Side chains at the interface of a nanobody and a RelE/ParE family toxin

The target is a RelE/ParE family toxin from a type II toxin-antitoxin system. The site is a mostly helical surface bordered by a strand, where nonpolar side chains lie among several glutamates.

Target sequence: MAELNFHPSIYQEVQEAYSWYEQQAAGLGEVFIGELEAACESIRSLPETWPKFGKRTRRFLLTKFPYAVVYTPSTSTCHVVAVELNRFAVASKPGSFPRDQVD

Starting binder, a 121-residue nanobody: EVQLVESGGGVVQPGGSLRLSCAASGFTFSSYLMSWVRQAPGKGPEWVSYIFFLINLTRYADSVKGRFTISRDNSKNTLYLQMNSLRPEDTALYYCAKPFSMWAPTGFELSSQGTLVTVSS

Predicted structure:
Amino acid sequence: MAELNFHPSIYQEVQEAYSWYEQQAAGLGEVFIGELEAACESIRSLPETWPKFGKRTRRFLLTKFPYAVVYTPSTSTCHVVAVELNRFAVASKPGSFPRDQVD
Amino acid sequence: EVQLVESGGGVVQPGGSLRLSCAASGFTFSSYLMSWVRQAPGKGPEWVSYIFFLINLTRYADSVKGRFTISRDNSKNTLYLQMNSLRPEDTALYYCAKPFSMWAPTGFELSSQGTLVTVSS
């Protein structure tokens, strides 16, 4: 399994998304975090499986939320560079956390 | 490689308190969900609590809600379990664990010796 490292800005962005979903419905933020951390496990287990996104990045699309985990794959360490809204899914997923690009 | 070492167990009277520690090494502690699991004499393992790694969010078994508090210090690679209002049924060998699957975070494999908590008068 590869290890994961997270860009420091991700923790605040995830906290903000969690809080927004909790405001929409009690417990919804917890479902979001659970799916997000499960996505991290999927990336750690199979870092080369998920669709390519940029030159050196791949992305894992969440199923229940219009978010993606963007990372740079490696055999020893994957660098998670963003947790961001998938703009193609935002219009069809009510309750999405709208936010500006961080990186 | 992955090492988890529990400490802080002991003998305590009903109503007492203990704080368990788990020192972690051999992996990036700050990027894993961590759990406490216990095994009472003559019983199978029982999940107690877990804590997420991206935010400070926690979950507890119904049997310990309101009495136990899980926490973590990523700068020290240490997991904690504060146990208050202890009862005789809390007597068990306590383990920390890195779960196998985030889809079933109450699933685990025990690879450490644990720390014994005995609650008796």

All structures and outcomes here are computed predictions, untested at the bench. Residues are numbered sequentially along each chain, not by an antibody scheme. Each trial mutates the current lead, the best binder so far, which at first is the starting design.

Trial 1 combines F52->Y and L54->R. F52 rests on target I33 and E37, while L54 sits against target F6, Y11, L36 and E37, with a backbone hydrogen bond to E37. Predicted affinity falls sharply relative to the current lead. No reliable binding pose emerges. A charge in the largely nonpolar surroundings of L54 is a plausible cause, though the two effects cannot be separated.

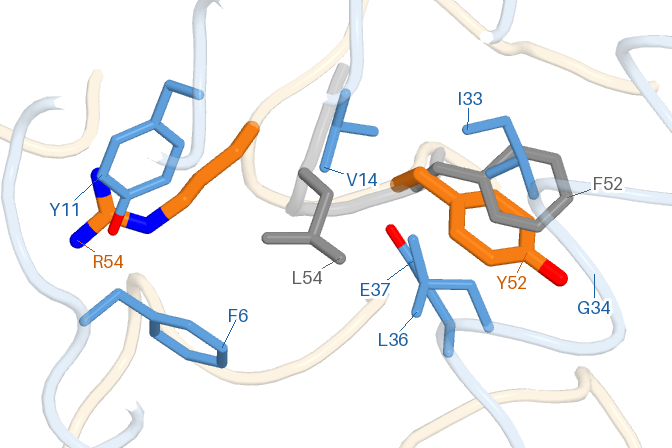
F52->Y and L54->R are overlaid on the earlier pose, with old side chains gray, new ones orange and target residues, including F6, Y11, I33 and E37, blue. Here and below, any dashes link polar atoms that lie close in one sampled model; the text follows the consensus of the predictions, so the two can differ.

Trial 2 changes that same leucine alone, with L54->H. At first look, the mutation seems to hurt predicted binding badly. The binder has no dependable placement, suggesting that the patch around target F6 and L36 prefers leucine to a polar ring.

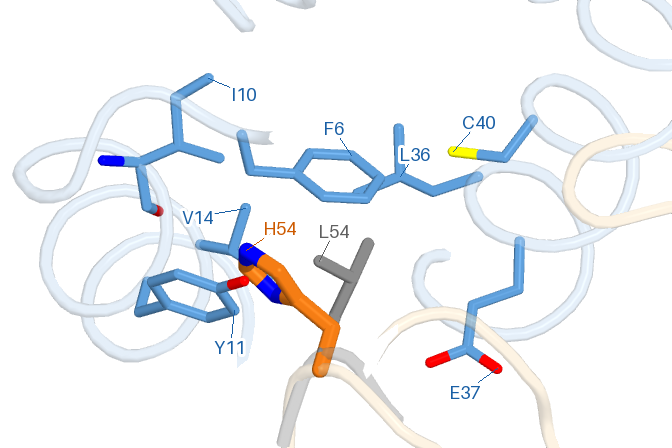
L54->H is overlaid on the earlier pose near target F6, Y11, L36 and E37.

Trial 3 makes L57->E, replacing a leucine that lies against target Y18 and E30. Carrying it, the nanobody is predicted to be a far weaker binder than the current lead. Its pose is uncertain, but the new carboxylate would probably repel target E30.

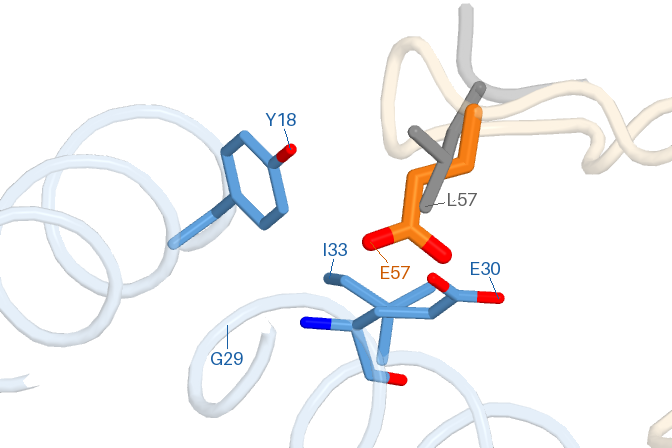
L57->E is overlaid on the earlier pose near target Y18, E30 and I33.

Trial 4 makes R59->V, where the arginine forms a salt bridge with target E30. Against the target, this form is predicted to perform much worse than the current lead. No trustworthy pose results. Valine is short and uncharged, so losing the charge pair is the likely cost.

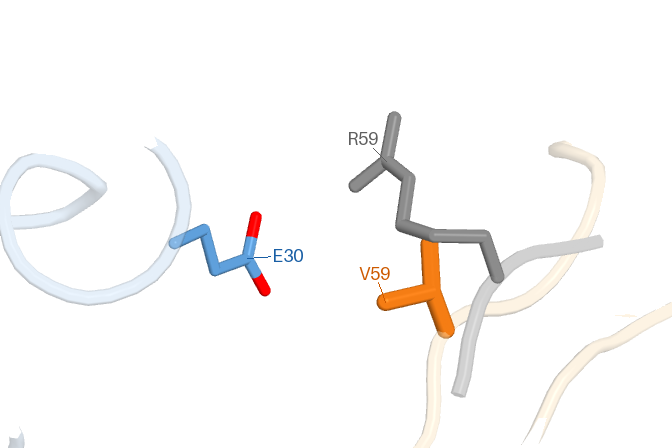
R59->V is shown beside target E30.

Trial 5 pairs Y32->Q with F52->L. Y32 leans on target R44, and F52 on target I33 and E37. Computed affinity drops far below that of the current lead. The binder cannot be placed with confidence. Both mutations remove a broad aromatic surface, and either loss could be responsible.

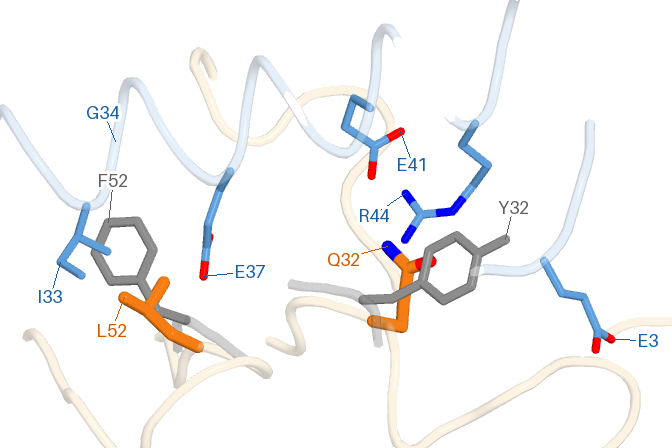
Y32->Q and F52->L are shown with target I33, E37 and R44.

Trial 6 combines F27->K and Y32->R. F27 only grazes target E3, while Y32 contacts target R44. In brief, the pair seems very harmful to modelled binding. The pose is unresolved. Arginine might repel target R44, or lysine might unsettle the binder loop that F27 would normally help support.

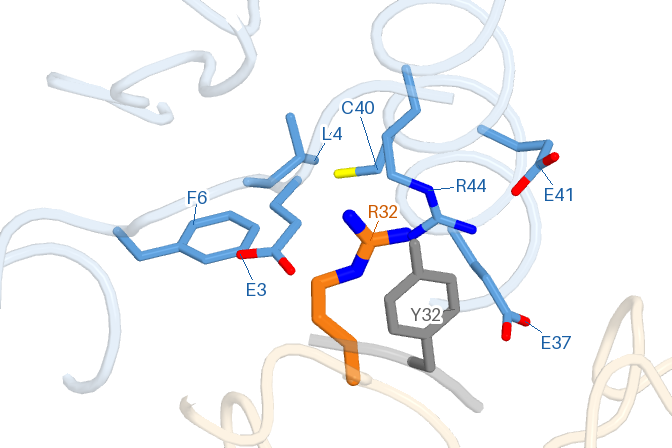
Y32->R is shown with target E3, E41 and R44.

Trial 7 makes F53->H. The phenylalanine nestles against target F6, E37 and C40, with a backbone hydrogen bond to E37. With histidine there, the nanobody is expected to bind far more weakly than the current lead. No convincing pose is found, perhaps because a smaller, more polar ring covers target F6 and C40 poorly.

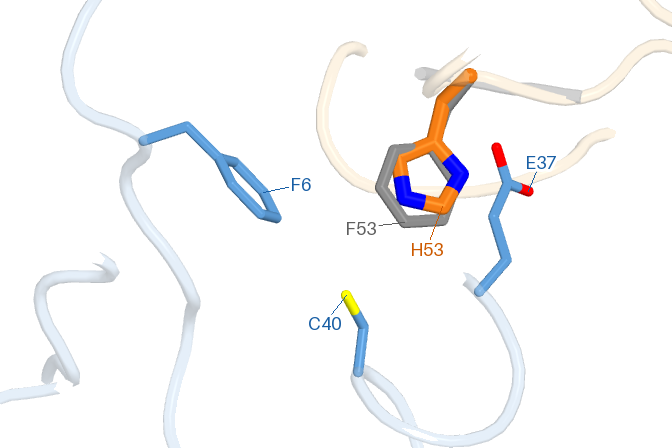
F53->H is overlaid on the earlier pose near target F6, E37 and C40.

Trial 8 returns to the leucine beside target Y18 and E30, with L57->D. This form fares far worse in the prediction than the current lead. It too lacks a reliable pose. Both acids behave alike here, consistent with repulsion from target E30, lost nonpolar contact with target Y18, or both.

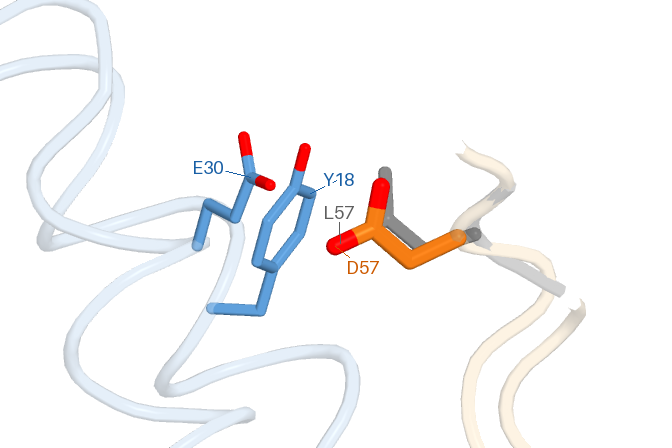
L57->D is overlaid on the earlier pose near target Y18 and E30.

Trial 9 makes S31->N, at a serine whose contact is a backbone hydrogen bond to target R44. Predicted affinity rises greatly, and this variant becomes the current lead. N31 keeps that bond, presses against target L4 and R44, and hydrogen bonds to the backbone of L4. The longer amide side chain apparently reaches a strand that serine cannot.

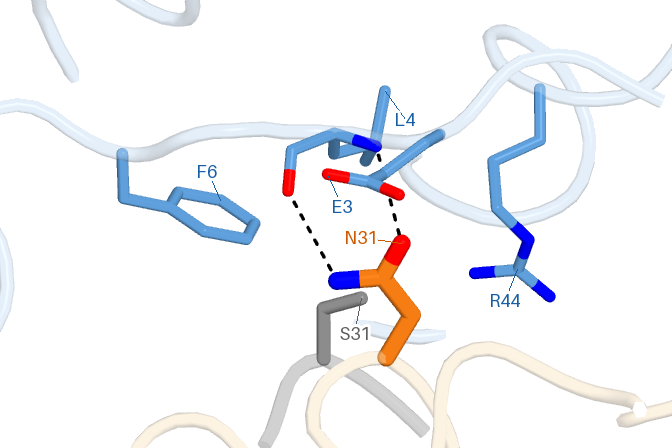
S31->N is shown with target E3, L4, F6 and R44.

Trial 10 makes F52->R. In the current lead, this ring touches target E30, I33, G34 and E37. On a quick reading, the mutation seems to damage predicted binding severely. There is no dependable pose to interpret, but nearby glutamates are evidently not enough to make arginine fit this design.

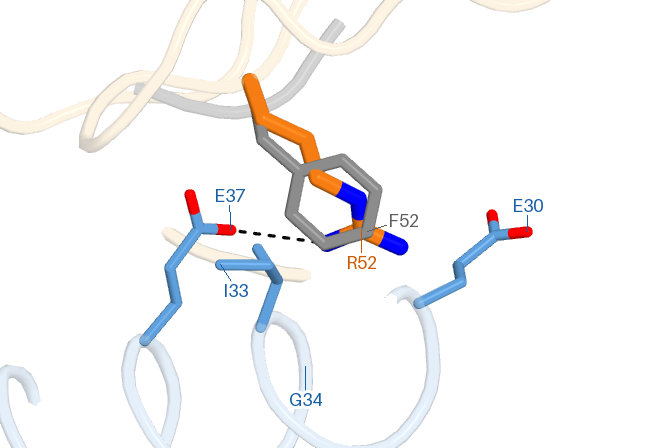
F52->R is shown with target E30, I33, G34 and E37.

Trial 11 makes W103->R, replacing a tryptophan that rests on target A38. So altered, the nanobody is predicted to be a much weaker binder than the current lead. R103 finds no steady partner. Binder M102 gains contact with target I33 and G34, but F52 loses target E30, and F53 and L54 lose their backbone hydrogen bonds to target E37. The cost may come from this wider shift in the interface.

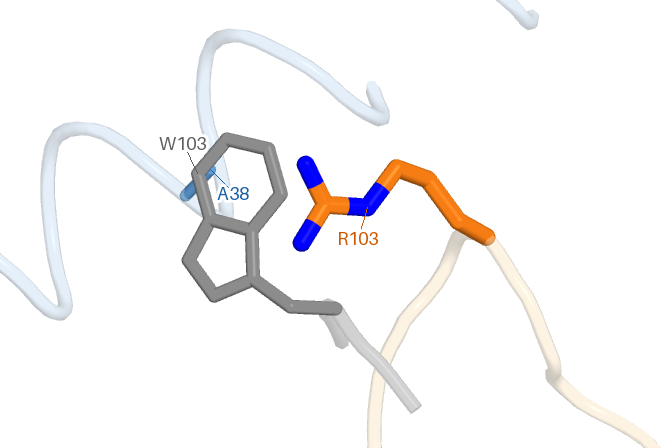
W103->R is shown near target A38, with the old binder overlaid on the new pose.

Trial 12 combines M102->G and W103->Y. M102 contacts target E37, A38 and E41, with a backbone hydrogen bond to E41, and W103 contacts target A38. Against the target, the computed performance is far below the current lead's. The placement is uncertain. Shrinking both neighbors may strip too much contact from the helix, and glycine may loosen the loop.

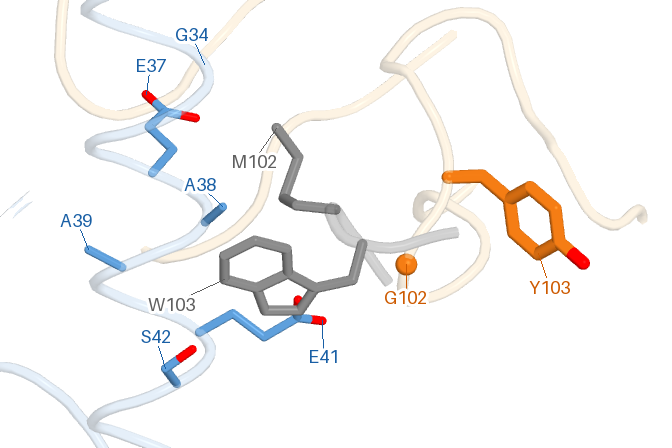
M102->G and W103->Y are overlaid on the earlier pose near target E37, A38 and E41.

Trial 13 pairs F52->R with M102->A. F52 touches target E30, I33, G34 and E37, and M102 touches target E37, A38 and E41. Predicted affinity increases, and both mutations join N31 in the current lead. R52 forms a salt bridge with target E37 while still lying against target I33. A102 keeps contact with target E37 and A38 and the backbone bond to E41, and binder W103 extends onto target G34 and E35. Since F52->R alone fares poorly, alanine plausibly makes room for arginine near target E37. What M102->A does by itself is unknown.

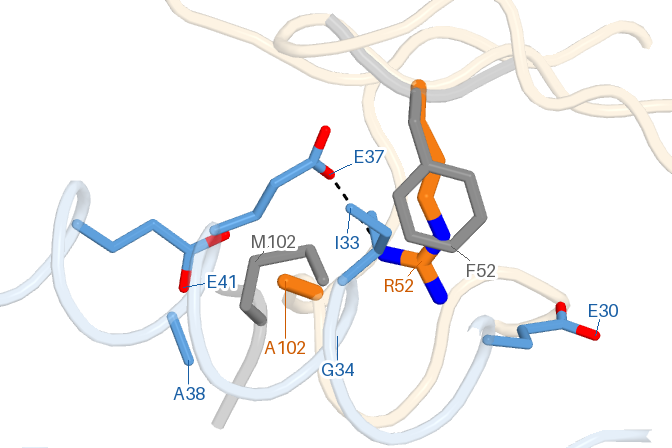
F52->R and M102->A are shown with target I33, E37, A38 and E41.

Trial 14 makes N31->I, replacing the asparagine that touches target L4 and R44 and hydrogen bonds to both. In short, it seems to hurt predicted binding. I31 retains the packing and the backbone bond to target R44, and binder Y50 and A102 gain contact with target E30 and G34, respectively. Its side chain cannot hydrogen bond to the target L4 backbone, however, which probably explains the decline.

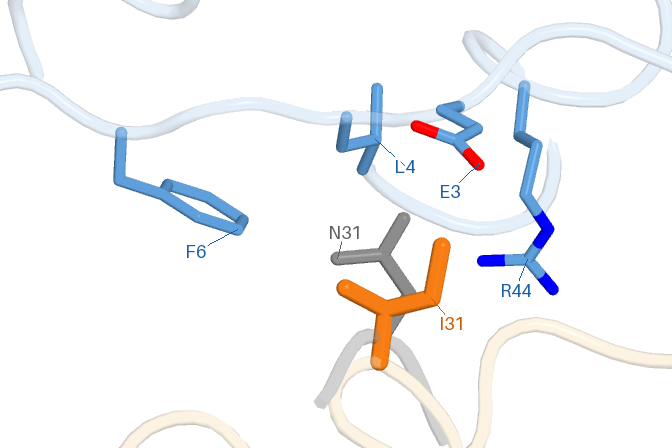
N31->I is shown with target E3, L4, F6 and R44.

Trial 15 combines L57->H and A102->G. L57 lies on target Y18 and E30, and A102 on target E37 and A38, with its backbone bond to E41. Carrying both, the nanobody is expected to bind far more weakly than the current lead. H57 hydrogen bonds to target Y18 and E30, and binder L54 gains target I33, but G102 only brushes the helix. Both variants containing G102 fare badly, which casts suspicion on glycine, although neither isolates it.

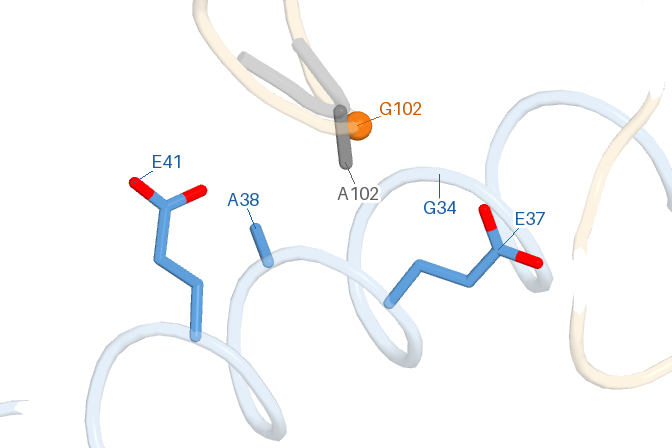
A102->G is shown with target G34, E37, A38 and E41.

Trial 16 makes W103->R, where the tryptophan now touches target G34, E35 and A38. This form is predicted to perform better than the current lead, and replaces it. R103 lies against target E35 and A38 and forms a salt bridge with E35, while binder Y32 gains a hydrogen bond to target R44. The difference from trial 11 is the presence of R52 and A102, which seem to bring position 103 within reach of target E35.

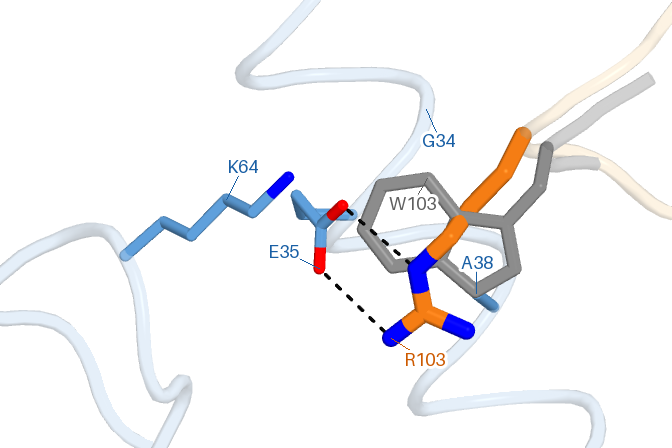
W103->R is shown with target G34, E35, A38 and K64.

The best design overall carries S31->N, F52->R, M102->A and W103->R. It is predicted to bind far better than the start, with a confidently modelled interface.

Final sequence: EVQLVESGGGVVQPGGSLRLSCAASGFTFSNYLMSWVRQAPGKGPEWVSYIRFLINLTRYADSVKGRFTISRDNSKNTLYLQMNSLRPEDTALYYCAKPFSARAPTGFELSSQGTLVTVSS

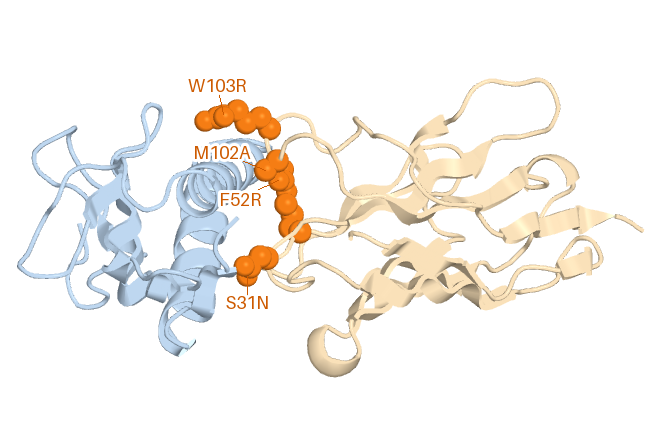
The whole final complex shows the target in pale blue and the binder in pale orange, with side chains that differ from the start as orange spheres.

For this target, the predictions favor a nonpolar center. Binder F53 and L54 cover target F6, L36 and C40 and make backbone hydrogen bonds to target E37, while L57 and the unvaried I55 cover target Y18. Around that center they favor well-placed polar partners: asparagine at binder position 31 for the target L4 backbone, tyrosine at 32 beside target R44, and arginines facing the glutamates. Binder R59 pairs with target E30, R52 with target E30 and E37, and R103 with target E35.

Those arginines depend on their neighbors. R52 is favored only alongside alanine at 102, and R103 only once both are present. The predictions argue against histidine at binder positions 53 and 54, acids at 57, removing the charge at 59, isoleucine in place of the amide at 31 and, less certainly, glycine at 102.